# Mutating a nanobody against a DUF3052 family protein

The target was a DUF3052 family protein from an Actinomycetes bacterium.

Target sequence: MGMKKGDLILEVGRADDCDSKVREELLAITGTEFLDSESQEVVDAVIIWWRDGDGDLVDELMDSLTYLSEGGAIWVFTPKVNRDGHVEPSDIQDAAPTAGLSQTSTISVAPDWSATRLVARKAGKR

Starting nanobody, numbered sequentially rather than by an antibody scheme: QVQLVESGGGLVQAGASLRLSCAASGSSSGTIPLVAGWYRQAPGKQRELVAAINSYGGKLNYADSVKGRFTISRDRAKNMVYLQMNSLKPEDTAVYYCNFISLYRGVLHWSWGQGTQVTVSS

Structure prediction before any mutation:
């Protein structure tokens, strides 16, 4: 997933259905703890556990931008097909451009979860 | 190319108020504002969100430490964003930065001001 030691990660949507091994593996790489919605720090990445029915993904992506450092990534974790809360890939594809984000990859991170990486498409700031 | 200029910082005593202003200029036609906000950074600490306006739905976000004391507002016609800071505490001492995140031709642009110092003495 491209995380490195010292990275700050904001976690959104944590619940009992989240995969604990994924969470432990990320924290082992960064050596930090996940920040939650009460943290106000600017972060290197945002991870969002997102299920069908959780609301408006565009709104959540916009809120994530307020915390995301320039050049950071947003990972949207979604339940796989045939799981409760499964999110169609097109829902992510449709939401991302409104927040100025492009999908770069989708990977399987756990038996029940896929992760979709979203990044800002940026012109040079000059 | 959005340029941001902050103003309104200074040295004040605890309990005082300050109003920060952020003037935005240089926006091209077709620029879509997504986020406008104030961030702060104290020496040796990470930059943190103070307050932001999410243009999708108009949602306001405040740091817990400033809720009830600070108010963010925007004047879209003047391209201005304000931070009213009441009941200031020494813990609010930091450089305050204005930030605009906007979309132009499908590309995100982060614009930061140079920052304005706020110092709150006890």
């Amino acid at each position: 997933m491209g995380m490195k030691k010292g990275d700050l990660i904001l976690e959104v949507g944590r619940a009992d259905d989240c995969d604990s091994k994924v969470r432990e593996e990320l924290l082992a790489i960064t050596g930090t703890e996940f920040l939650d919605s009460e943290s106000q720090e600017v972060v290197d990445a945002v991870i969002i556990w997102w299920r069908d029915g959780d609301g408006d993904l565009v709104d959540e992506l916009m809120d994530s931008l307020t915390y995301l450092s320039e050049g950071g990534a947003i990972w949207v974790f979604t339940p796989k097909v045939n799981r409760d809360g499964h999110v169609e890939p097109s829902d992510i594809q449709d939401a991302a451009p409104t927040a100025g984000l492009s999908q770069t990859s989708t990977i399987s991170v756990a038996p029940d979860w896929s992760a979709t990486r979203l990044v800002a498409r940026k012109a040079g700031k000059r | 190319q959005v340029q941001l200029v902050e103003s309104g910082g200074g040295l004040v005593q605890a309990g005082a108020s300050l109003r920060l202003s952020c003037a935005a200029s240089g926006s091209s036609s077709g620029t879509i504002p997504l986020v406008a906000g104030w961030y702060r950074q104290a020496p040796g600490k990470q930059r943190e969100l103070v307050a932001a306006i999410n243009s999708y739905g108009g949602k306001l976000n405040y740091a817990d430490s400033v809720k009830g004391r600070f108010t963010i507002s925007r004047d879209r016609a003047k391209n201005m964003v304000y931070l009213q800071m009441n009941s200031l505490k020494p813990e609010d001492t930091a450089v305050y930065y204005c930030n605009f995140i906007s979309l132009y031709r499908g590309v995100l642009h982060w614009s930061w001001g140079q920052g304005t110092q706020v110092t709150v003495s006890s």

Every structure and binding outcome here came from prediction, not measurement.

## Round 1: N61D and W110T

The binder's N61, in CDR2, grazed target D63, while W110, in CDR3, lay against target L65, E70 and A120. With N61D and W110T, predicted binding deteriorated sharply versus the starting design, which remained the working design. No reliable pose emerged. Threonine probably covered too little surface, and aspartate may have repelled D63, but neither mutation was tested alone.

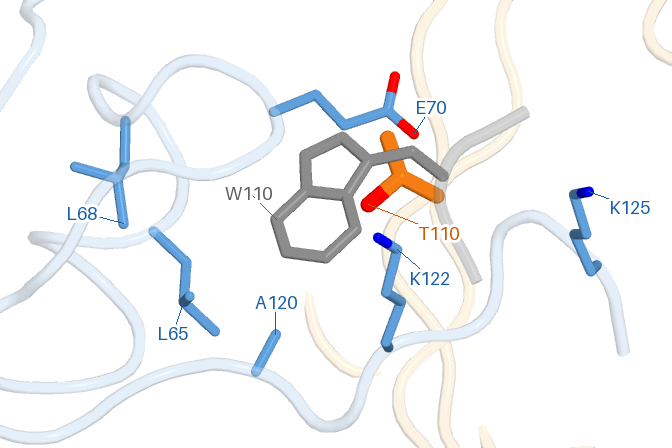
W110T near target L65, E70 and A120, with the old side chain gray, the new one orange and target residues blue. Each close-up shows one of several predicted models, with close polar atoms joined by dashes; the description keeps to bonds found in a majority of the models.

## Round 2: L34Y and I101L

Binder L34, in CDR1, touched target M62 and A99, and I101, in CDR3, touched target L65. The predicted outcome of L34Y and I101L was a large loss of binding, and both were discarded. The complex could not be modelled confidently, so a poor fit of the new shapes against these helical residues was only a possibility.

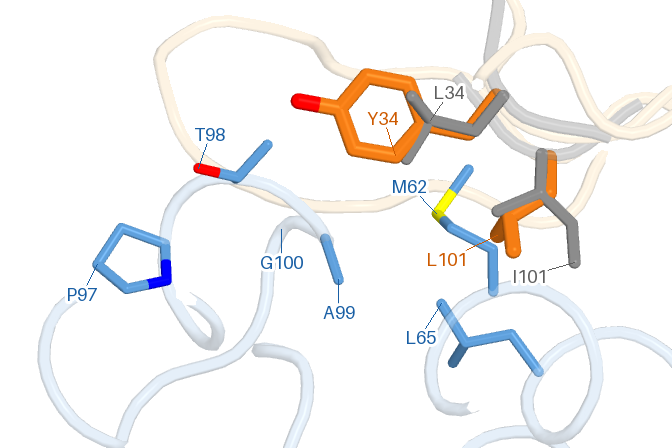
L34Y and I101L near target M62, L65 and A99.

## Round 3: Y56S and I101S

Binder Y56, in CDR2, hydrogen-bonded to target D56 and also covered V58, D59 and M62; binder I101 met target L65. Following Y56S and I101S, the nanobody was expected to bind far less tightly, so neither was kept. Its placement became uncertain, plausibly because two small polar serines offered too little packing surface.

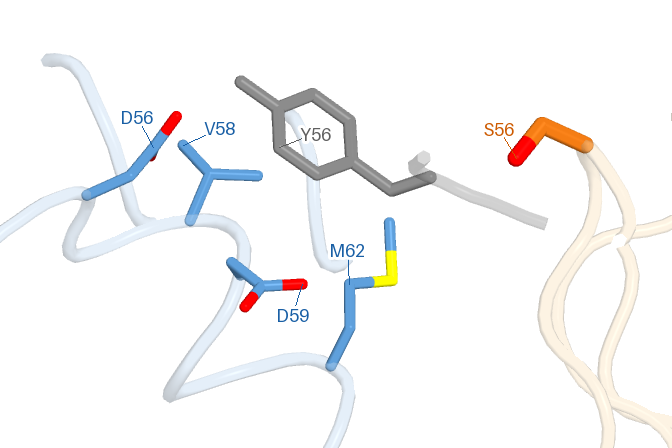
Y56S, overlaid on the earlier design's pose, near target D56, V58, D59 and M62.

## Round 4: S28T and G57S

The binder was changed by S28T in CDR1 and G57S in CDR2, where neither original residue touched the target consistently. What followed was enhanced predicted binding, and this variant became the working design.

T28 stayed out of contact, but S57 hydrogen-bonded to target D59. Binder N54 gained a bond to the D59 backbone, although N54 and binder K59 each lost some packing. The added hydroxyl offered a plausible explanation, though its effect was not isolated.

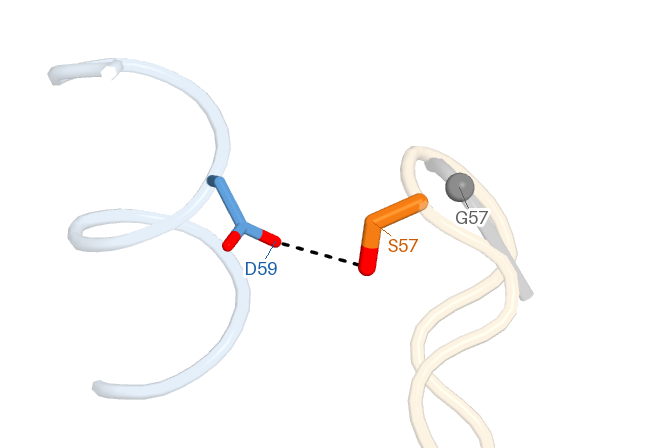
G57S beside target D59.

## Round 5: Y56I and V107F

Binder Y56 still bonded to target D56 and covered the adjoining helix, while V107, in CDR3, touched target A123. With Y56I and V107F, computed binding deteriorated, and the working design stood.

F107 spread across target R121, K122 and A123, but I56 reached only M62. Binder N54 and N61 also lost hydrogen bonds. Extra loop packing apparently could not repay the polar contacts lost around the acidic helix.

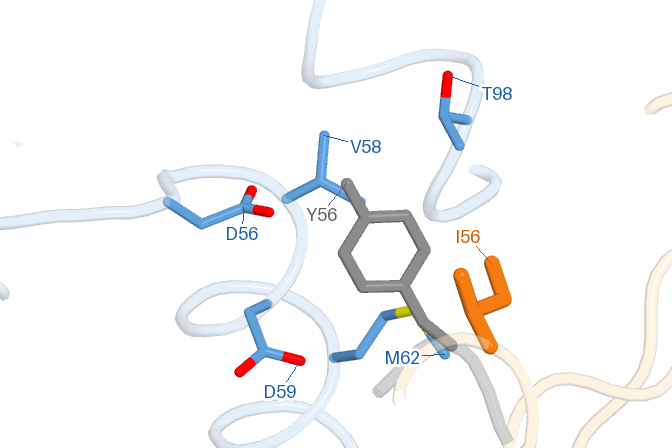
Y56I near target D56, V58, D59 and M62.

## Round 6: Y56R and K59R

Near binder Y56 and its bond to target D56, the CDR2 residue K59 formed a salt bridge with target D63. The predicted outcome of Y56R and K59R was an improvement, and both entered the working design.

R56 formed salt bridges with target D56 and D59 while still packing against V58 and M62. R59 bridged target E60 and D63. Arginine's long reach and broad positive end probably suited this acidic cluster, outweighing contacts lost by framework residues Q46 and R47.

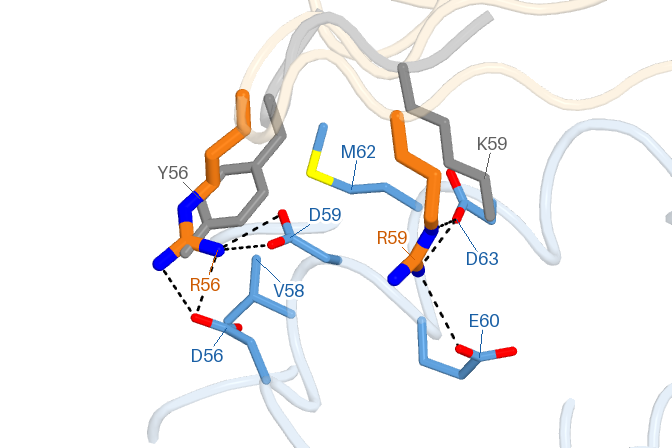
Y56R and K59R near target D56, D59, E60 and D63.

## Round 7: L34I and R56Q

Binder L34 rested on target M62 and A99, and R56 paired with target D56 and D59. Following L34I and R56Q, the nanobody was predicted to bind much less tightly, and the pair was dropped.

Each new residue touched only target M62, and binder V35 lost its packing. Neutral glutamine could not form the salt bridges, while isoleucine's branching near the backbone may have disturbed the CDR1 fit.

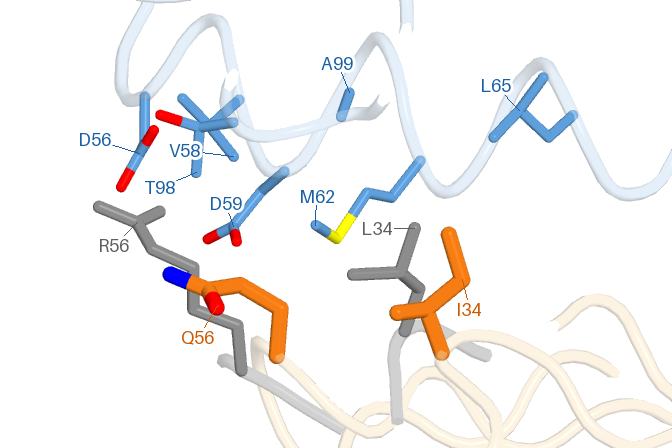
R56Q and L34I near target D56, D59, M62 and A99.

## Round 8: S55N and N61A

The mutations S55N and N61A replaced CDR2 residues that merely brushed target M62 and D63, respectively. There was essentially no net effect on modelled binding, so the working design was retained. N55 made no lasting contact and A61 only grazed target Y67, suggesting that both positions contributed little.

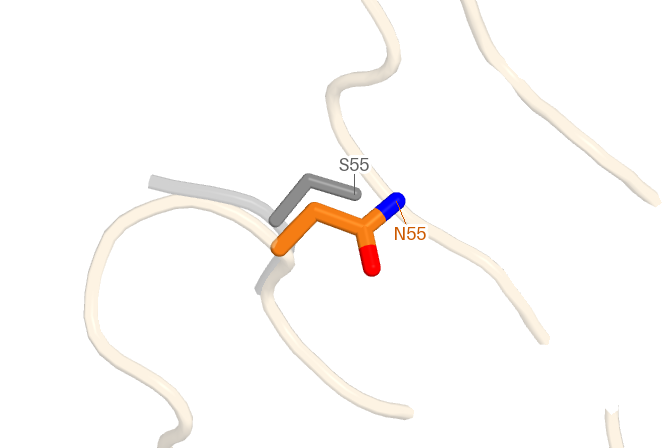
S55N, with no target residue close enough to be drawn.

## Round 9: N54G and R59G

In CDR2, N54 hydrogen-bonded to target D63 and the D59 backbone and touched M62, while R59 paired with target E60 and D63. With N54G and R59G, predicted binding fell steeply, and both were rejected. No dependable pose was found. Removing both side chains presumably dismantled much of the polar network, and the glycines may also have loosened the loop.

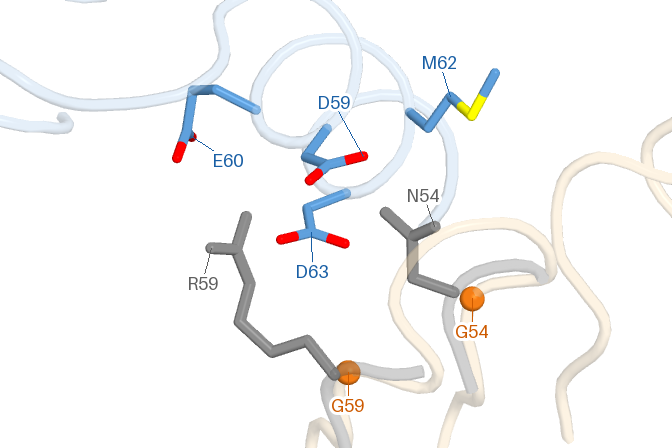
N54G and R59G near target D59, E60, M62 and D63.

## Round 10: P33V and H109Y

Neither P33 in CDR1 nor H109 in CDR3 had a persistent target contact. The outcome of P33V and H109Y was an improvement in computed binding, and both were carried forward.

V33 remained out of contact, whereas Y109 lay against target A123 and binder W110 gained packing against target L65. Tyrosine may have helped seat CDR3, although replacing proline could also have relaxed CDR1.

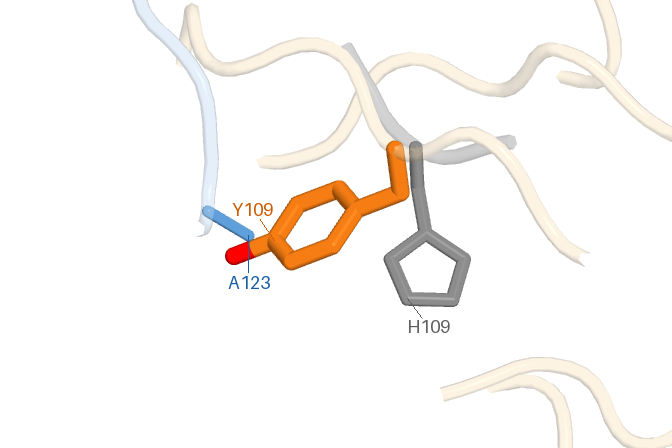
H109Y beside target A123.

## Round 11: L34N and Y104D

Binder L34 contacted target M62 and A99, while Y104, in CDR3, had no regular partner. Following L34N and Y104D, the nanobody was expected to bind less tightly, and neither was adopted.

D104 likewise found no partner. N34 kept contact with M62 and hydrogen-bonded to the A99 backbone, but binder V35 and I101 lost contact with target M62 and T66, respectively. The new bond may not have repaid the cost of drawing an amide out of water.

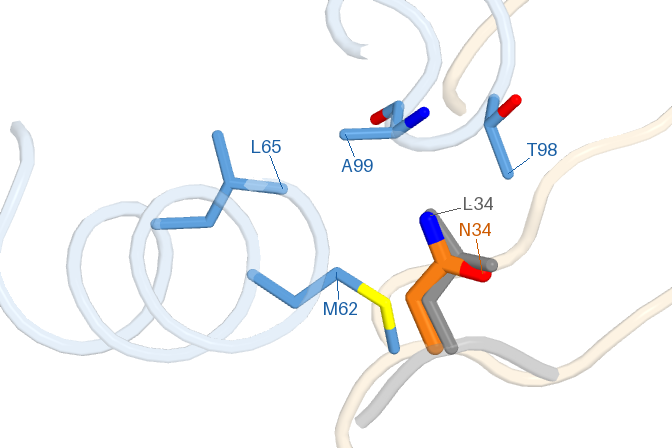
L34N near target M62, L65, T98 and A99.

## Round 12: L34N and V35A

The binder was changed by L34N and V35A, where leucine had met target M62 and A99 and its CDR1 neighbour valine had met M62 and T66. Impaired predicted binding followed, leaving the working design unchanged.

N34 again bonded to the A99 backbone, but A35 scarcely reached T66, which binder L49 also released. Despite new packing by binder A52 and N54, the hydrophobic patch was probably less well filled.

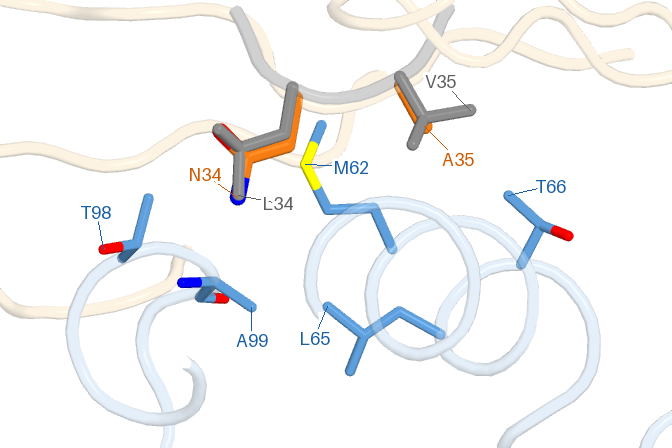
L34N and V35A near target M62, T66 and A99.

## Round 13: S29P and L34N

In CDR1, S29 lacked a stable target contact, while L34 sat against target M62 and A99. With S29P and L34N, modelled binding deteriorated, and the pair was set aside. P29 stayed off the target, and N34's backbone bond came with the same packing losses as in round 11, pointing toward the shared mutation.

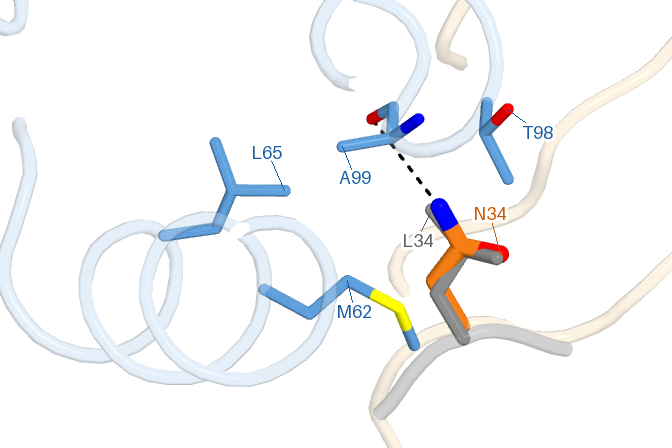
L34N beside target M62 and A99.

## Round 14: L34N and S55A

Binder L34 spanned target M62 and A99, and S55, in CDR2, lightly touched M62. The predicted outcome of L34N and S55A was a loss, so neither was kept.

A55 had no consistent contact, N34 bonded to the A99 backbone, and binder I101 again left target T66. Although never tested alone, L34N had fared worse with four different partners, suggesting that this site preferred leucine's hydrophobic bulk to a hydrogen bond.

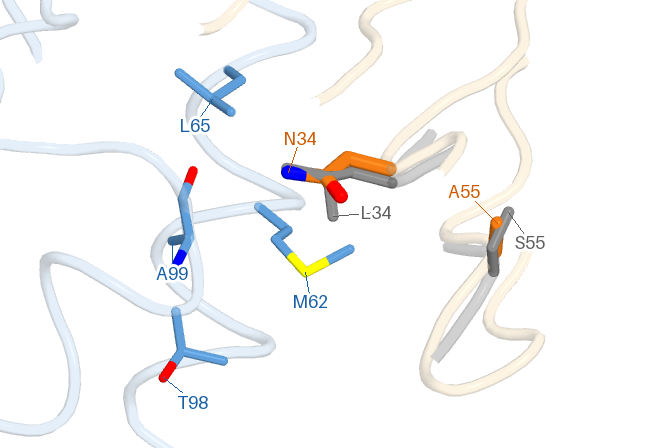
L34N and S55A near target M62, L65 and A99.

## Round 15: R56M and V107W

Binder R56 bridged target D56 and D59, while V107 touched target R121 and A123. Following R56M and V107W, the nanobody was predicted to bind far less tightly, and the working design stood.

W107 added contact with target K122, but M56 touched only M62, and binder R59 lost its bridge to target E60. As in round 5, a larger residue at 107 seemed unable to offset a nonpolar one at 56.

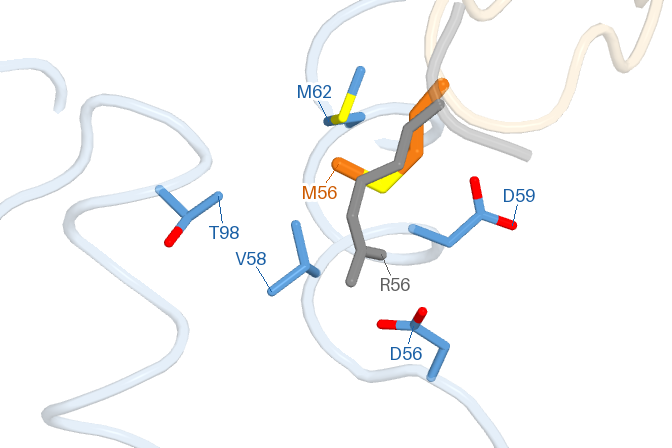
R56M near target D56, V58, D59 and M62.

## The resulting design

The best design arose in round 10 and carried S28T, P33V, Y56R, G57S, K59R and H109Y. It was predicted to bind far better than the start, with a confidently modelled interface.

Final sequence: QVQLVESGGGLVQAGASLRLSCAASGSTSGTIVLVAGWYRQAPGKQRELVAAINSRSGRLNYADSVKGRFTISRDRAKNMVYLQMNSLKPEDTAVYYCNFISLYRGVLYWSWGQGTQVTVSS

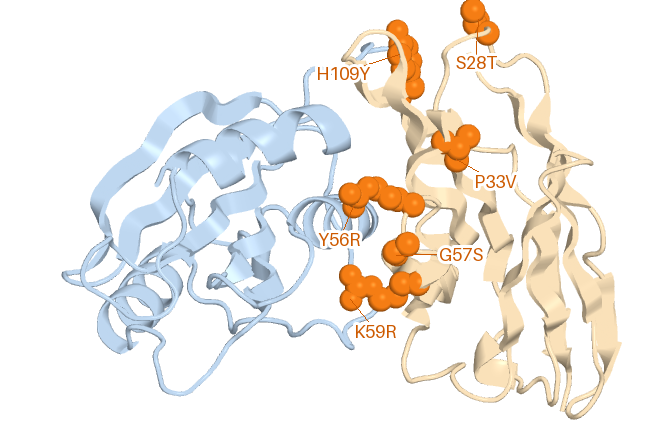
The whole final complex, with the target pale blue, the binder pale orange and the mutated side chains as orange spheres.

## What this target wanted from a binder

The predictions favored positive and hydrogen-bonding side chains opposite target D56, D59, E60 and D63. Binder arginines at 56 and 59 supplied the charge, supported by asparagine at 54 and serine at 57.

Beside them, the predictions favored closely fitting hydrophobic residues. Binder L34, V35 and I101 covered target M62, L65, T66 and A99, while binder V107 through W110 reached L65 and the target loop around A120 to A123. Framework Y39 and L49 added hydrogen bonds to the target backbone.

The changes to avoid, all inferred from paired mutations, were replacing L34, removing the charge at 56, and shrinking V35, N54, R59, I101 or W110. Neither larger aromatics at 107 nor a new hydrogen bond at 34 came with better predicted binding when established contacts were lost alongside them.